Nanobody design review: a carrier domain-containing protein from Anaerobiospirillum thomasii

A lone tryptophan, set in a loop beside a largely hydrophobic helical surface, marked the site on the target, a carrier domain-containing protein from Anaerobiospirillum thomasii. The binder was a 119-residue nanobody, numbered here sequentially rather than by an antibody scheme. All structures and binding effects were computed, not measured.

Target sequence: MEIKNFISFLEDFLRSFCDDESIKLDENTTLSELPEWSSMALVSSLTTIQSNFNVVADLDKVYSAITVGDLYKAFQ

Starting nanobody: EVQLLESGGGLVQPGGSLRLSCAASGRLSGFFALAWFRQAPGKERELVSEILVNGNKNYADSVKGRFTISRDNSKNTLYLQMNSLKPEDTAVYYCNALTLTASGPDYYWGQGTLVTVSS

The two are predicted to dock like this:
Amino acid sequence: MEIKNFISFLEDFLRSFCDDESIKLDENTTLSELPEWSSMALVSSLTTIQSNFNVVADLDKVYSAITVGDLYKAFQ
Amino acid sequence: EVQLLESGGGLVQPGGSLRLSCAASGRLSGFFALAWFRQAPGKERELVSEILVNGNKNYADSVKGRFTISRDNSKNTLYLQMNSLKPEDTAVYYCNALTLTASGPDYYWGQGTLVTVSS
């Protein structure tokens, strides 16, 4: 899974999930600064990412992720 | 097994304040998210506020500016400070905790504490 594709997918997911087309992501985006970053958004995004890319998340890395790039590393 | 126990509910007049507490049997830092939900008679349970492991806080629009979620990891306790209470806030309030597992999310619920806002 390429990081560009991950970021594009997560961006599109969050725009739809949060009903906010203004959301823009890059690998340095801090997760806690995103409007509407919620436990429901995370759980839903994890499920969708794992299914779409046929990958499994490393949960320790999910718990500790600070940026979008950090979250990407949880799926390696 | 994680156990959550709410306290601090009661009867209060409109404009009043209450502080809810939720004591956990496990360490709060081990949960991905901690939350307060409420259920008014005849209504579905709704999210009131949550705090994520990274410290991010979320509030329902109906309580923003009036309610504050916080936690004290040394006491294993989650709090909800409720100010400027309205009759519409009358509900049973539930403490909730989320862990992430290999098989998906696990949610843990307290038994609830009743808050009644009435003159």

In the starting model, CDR2 faced the loop. Its Asn56 and Asn58 hydrogen-bonded to the backbone of target Trp37, its Glu50 bonded to target Ser39, and its Leu52 rested on target Ser38. Phe32 of CDR1, with Leu100 and Pro105 of CDR3, covered the target's helical residues Leu42, Val43, Leu59 and Tyr63. Each variant was compared with its parent sequence, the best design up to that point.

1. When A33S/T101P went into the binder, predicted affinity fell sharply. Ala33 in CDR1 had only grazed target Ser39, as Thr101 in CDR3 had target Leu59. The variant could not be placed reliably, and neither substitution could be blamed individually.

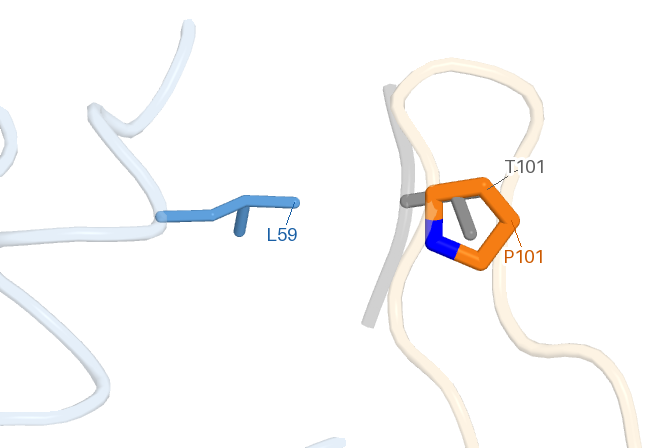
T101P beside target Leu59, with the old side chain gray, the new one orange and the target blue. Only one of the repeated predictions is pictured each time, with dashes for its possible hydrogen bonds; the text follows the consensus of the predictions, so the two can differ.

2. The predicted affinity conferred by L52G trailed far behind that of the parent sequence. No dependable binding mode emerged. Glycine removed the side chain that had rested on target Ser38, and it may also have loosened CDR2.

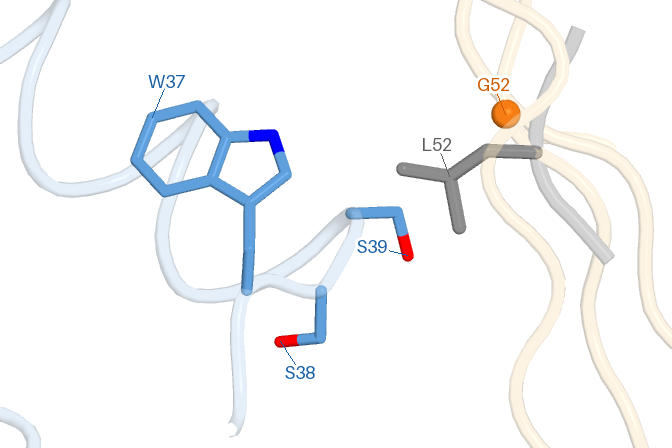
L52G with target Trp37, Ser38 and Ser39.

3. In a word, the prediction for Y107F was worse. Tyr107 in CDR3 had brushed target Val43, whereas phenylalanine settled against target Met40. That hydrophobic contact did not explain the decline.

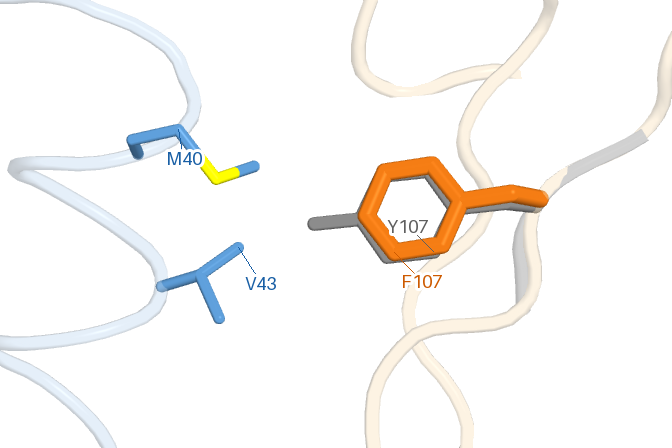
Y107F with target Met40 and Val43.

4. With F32Y in the binder, predicted affinity rose. The ring kept its contacts with target Leu42 and Tyr63, reached Val62 and gained a hydrogen bond to Trp37, while binder Leu100 picked up target Leu42. Tyrosine plausibly suited this border between helix and loop by adding a polar tip to the same ring. F32Y entered the parent sequence.

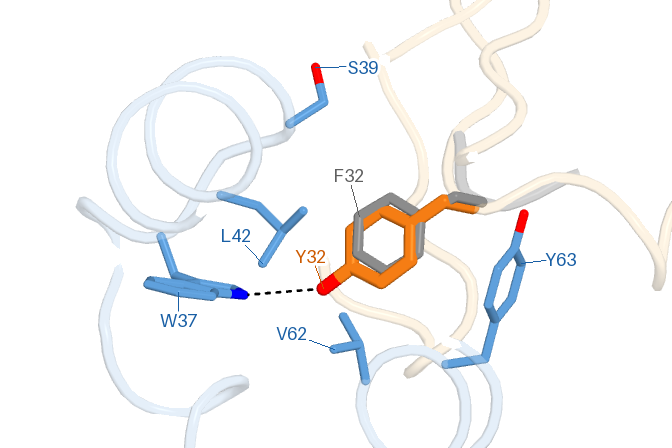
F32Y among target Trp37, Ser39, Leu42, Val62 and Tyr63.

5. The modelled affinity with L52F fell far short of the parent's. Phenylalanine retained leucine's contacts with target Trp37 and Ser38 and added Ser39, and binder Asn56 gained a hydrogen bond to target Ser32. However, binder Tyr32 lost its bond to target Trp37, and binder Leu100 left target Leu42 and Leu59. The larger ring may have shifted the whole interface.

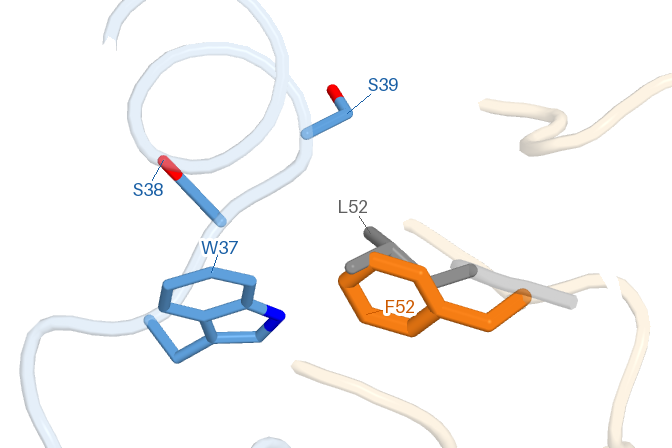
L52F with target Trp37, Ser38 and Ser39.

6. The computed effect of A102P was best summed up as neutral. Proline at this CDR3 position lay against target Leu59, which alanine had scarcely reached, but the closer contact brought no evident benefit. The parent sequence stayed unchanged.

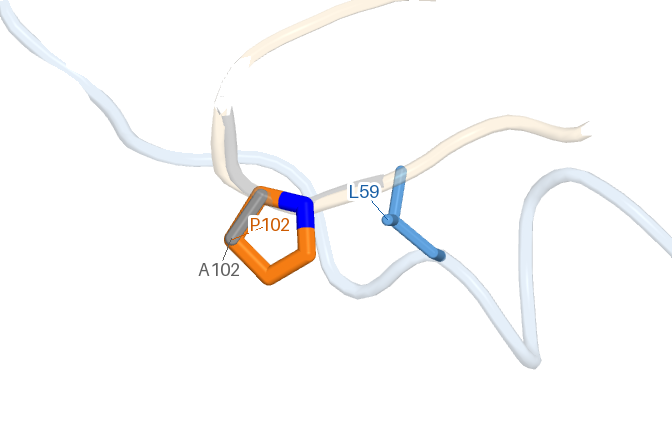
A102P beside target Leu59.

7. When L52F/N58S was introduced, predicted affinity fell. Binder Ser58 lacked asparagine's hydrogen bond to the target Trp37 backbone. Binder Phe52 and Glu50 gained packing against target Ser39, but the losses at binder Tyr32 and Leu100 seen with L52F alone recurred. The contacts did not explain why the pair fared less badly than L52F by itself.

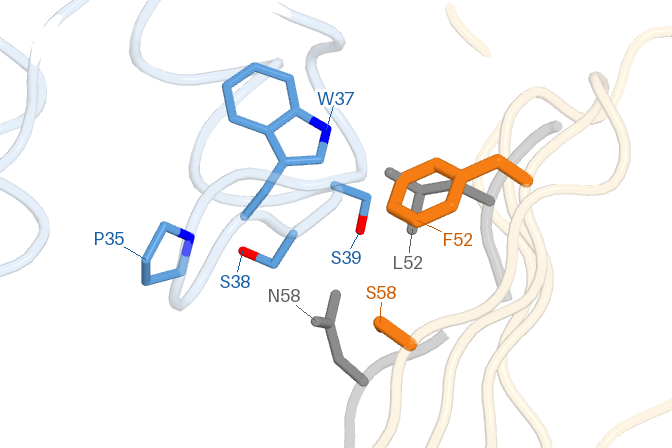
L52F/N58S with target Pro35, Trp37, Ser38 and Ser39.

8. The affinity expected from G30W/A33N lay far below that of the parent sequence. In CDR1, the Gly30 backbone had hydrogen-bonded to target Tyr63, and Ala33 had sat near target Ser39. Either larger side chain could have caused crowding, but the modelled complex was too uncertain to tell.

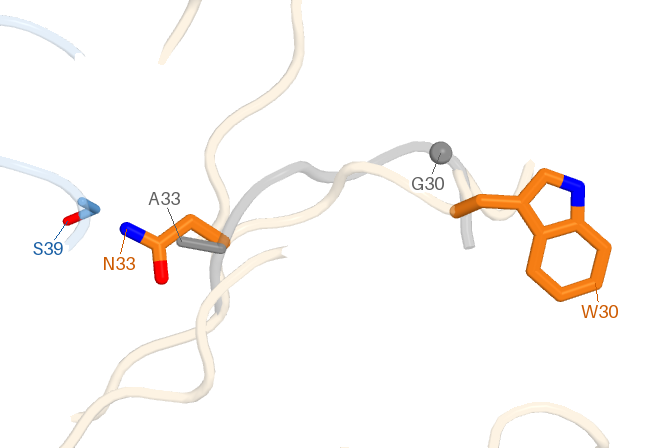
G30W/A33N laid onto the earlier design's pose, with target Ser39.

9. The computed verdict on L52K/P105T was much worse. Binder Leu52 had lain against target Trp37 and Ser38, and binder Pro105 against target Val43. With no reliable placement for the variant, a partly buried lysine charge and a more flexible CDR3 both remained possible causes.

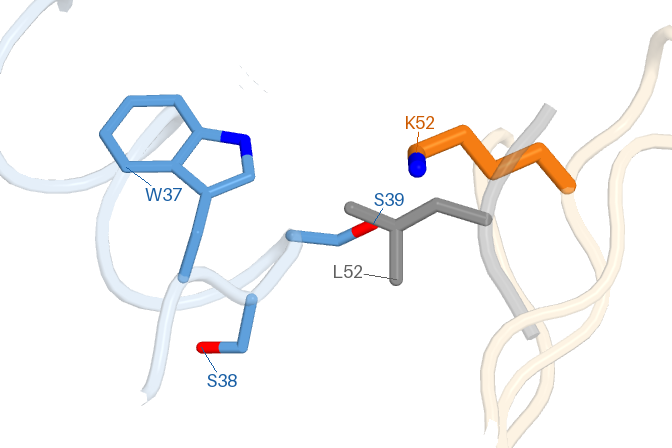
L52K with target Trp37, Ser38 and Ser39.

10. Putting P105N into the binder lowered predicted affinity. Asparagine still met target Val43, and binder Leu100 gained target Val62. A polar amide was probably a poorer partner for valine than proline's nonpolar ring, which may also have held CDR3 in shape.

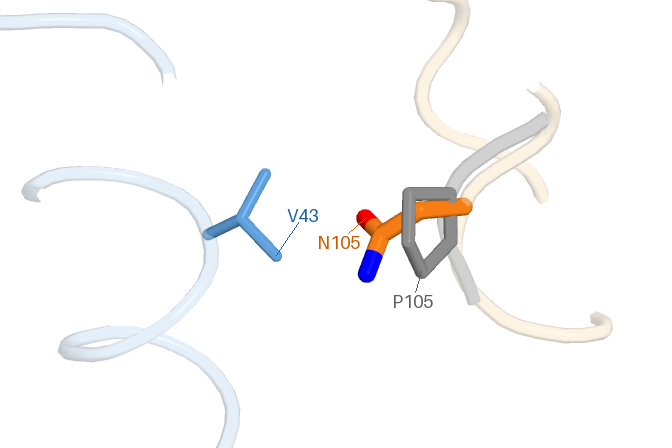
P105N beside target Val43.

11. The predicted affinity conferred by Y32L/L52F trailed the parent's by a wide margin. Binder Leu32 kept target Leu42 and Tyr63 but lost Val62 and the hydrogen bond to Trp37. Binder Phe52 traded target Trp37 for Ser39, and binder Leu100 lost target Leu42. Because L52F had been very costly alone, the share due to Y32L was unclear.

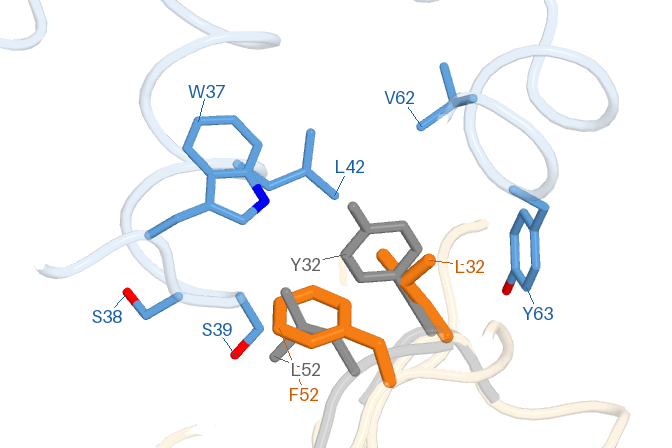
Y32L/L52F with target Trp37, Ser38, Ser39, Leu42, Val62 and Tyr63.

12. In short, Y32F/L100F was predicted to be much worse. Binder Phe32 lost the bond to target Trp37 while spreading onto Val43 and Leu46. Binder Phe100 moved to those same two residues, abandoning target Leu42, Leu59 and Tyr63, including its backbone hydrogen bond to Tyr63. The drop exceeded the earlier gain from F32Y, suggesting that the ring at position 100 also fitted poorly.

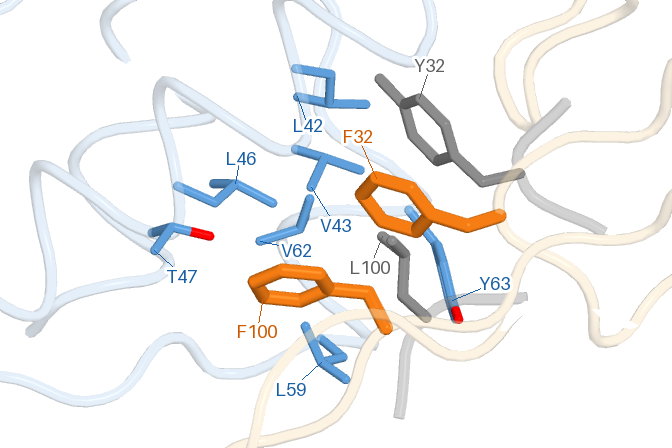
Y32F/L100F with target Leu42, Val43, Leu46, Leu59, Val62 and Tyr63.

13. When F31S/L100Y went in, predicted affinity dropped steeply. Phe31 in CDR1 had only skimmed target Tyr63, whereas binder Leu100 had both packed and hydrogen-bonded there. No trustworthy complex resulted. A second poor outcome with an aromatic at position 100 hinted at a shape mismatch, though neither variant isolated it.

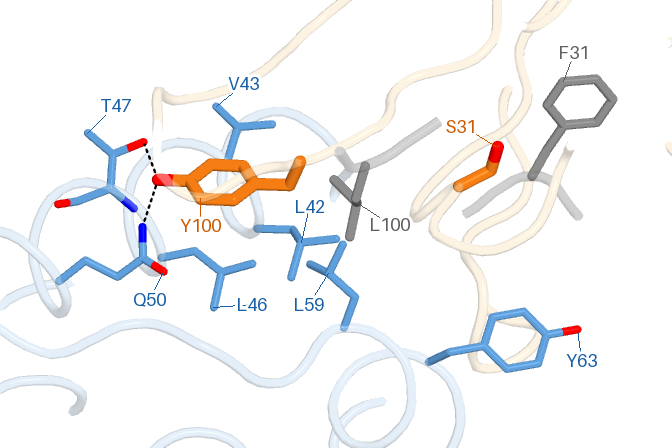
F31S/L100Y with target residues including Leu42, Val43, Leu46, Leu59 and Tyr63.

14. The affinity computed for Y32N/T101I was far below that of the parent sequence, and the binding mode was unresolved. Asparagine was probably too small and polar to replace tyrosine against target Leu42, Val62 and Tyr63. The substitution at binder position 101, near target Leu59, could also have contributed.

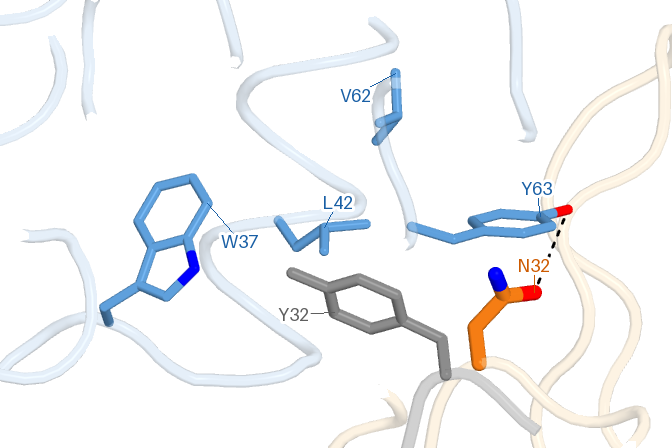
Y32N among target Trp37, Leu42, Val62 and Tyr63.

15. Put briefly, the prediction for A33L was far worse. Binder Ala33 had made only light contact with target Ser39, yet leucine left no convincing pose. All three variants that enlarged this residue fared badly, consistent with little spare room there.

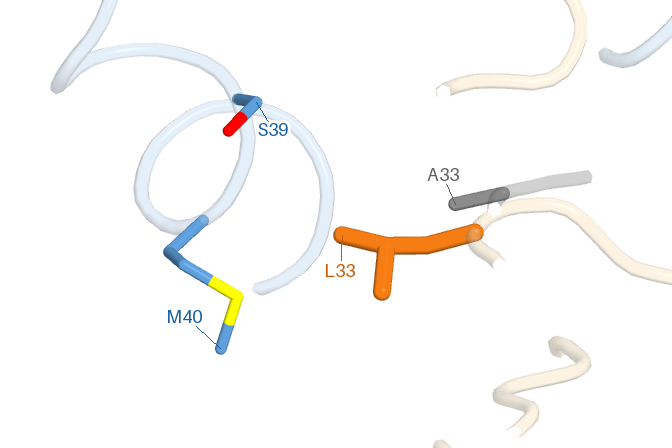
A33L with target Ser39 and Met40.

16. With G30S/N56F in the binder, predicted affinity rose. Binder Ser30 preserved the backbone hydrogen bond to target Tyr63. Binder Phe56 stayed against target Ser32 and exchanged a bond to the Trp37 backbone for packing against that residue. Binder Leu52 shifted from target Ser38 to Ser39, binder Tyr32 lost its bond to target Trp37, and binder Leu100 lost target Leu59. Surface buried by the new ring may have outweighed those losses, but neither substitution was tested alone. Both joined the parent sequence.

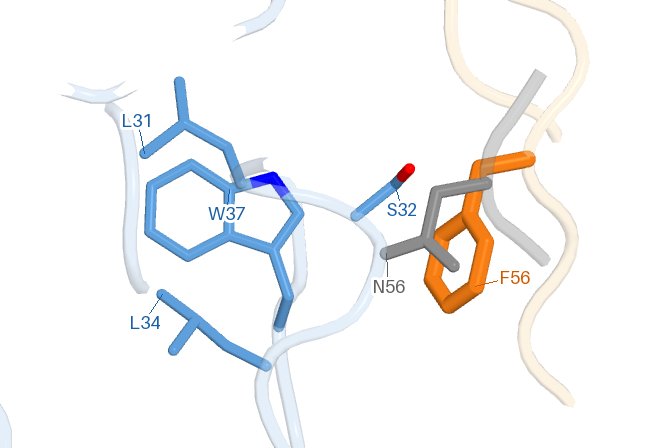
N56F with target Leu31, Ser32, Leu34 and Trp37.

17. The predicted affinity conferred by T99R/A102P exceeded that of the parent sequence. Arg99 in CDR3, like threonine before it, hardly met target Tyr63. Binder Pro102 closed onto target Leu59, and binder Leu100 regained its contact there. Since A102P had been neutral in an earlier parent, the gain could have come from arginine, the pairing or the changed background. Both substitutions were kept.

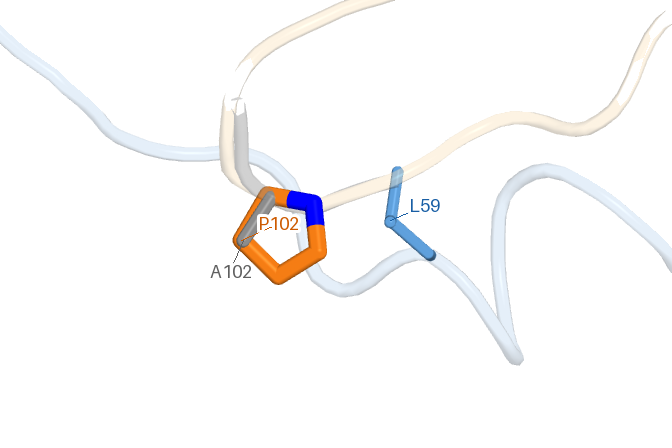
A102P beside target Leu59.

The best design overall carried G30S/F32Y/N56F/T99R/A102P. It was predicted to bind far better than the starting nanobody, and its interface was modelled with confidence.

Final nanobody: EVQLLESGGGLVQPGGSLRLSCAASGRLSSFYALAWFRQAPGKERELVSEILVNGFKNYADSVKGRFTISRDNSKNTLYLQMNSLKPEDTAVYYCNALRLTPSGPDYYWGQGTLVTVSS

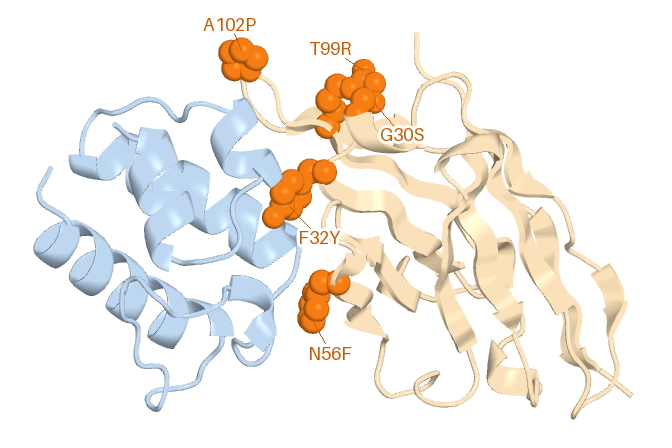
The final complex, with the target pale blue, the binder pale orange and the side chains that differ from the start as orange spheres.

On the target's helical surface, the predictions favored closely fitted hydrophobic side chains. These were binder Tyr32 over target Leu42 and Tyr63, binder Leu100 between target Leu59 and Tyr63, and binder Pro105 on target Val43. Binder Val53 and Leu98 added packing against target Tyr63 and Val43 respectively, and the binder backbone at positions 30 and 100 hydrogen-bonded to target Tyr63. Binder Pro102, against target Leu59, accompanied a gain only in the variant that also carried Arg99.

Around the target's loop, the predictions favored a mix of hydrogen bonding and packing. Binder Glu50 bonded to target Ser39 and binder Asn58 to the target Trp37 backbone, with the medium-sized Leu52 alongside. Binder Phe56, introduced together with Ser30, supplied a ring against target Ser32 and Trp37.

The predictions argued against glycine or phenylalanine at binder position 52, added bulk at 33, asparagine at 105 and removal of the Tyr107 hydroxyl. Paired substitutions also cast doubt on lysine at 52, aromatics at 100 and nonaromatic residues at 32. Extra contact alone was a poor guide, since several variants gained it locally while losing their fit elsewhere.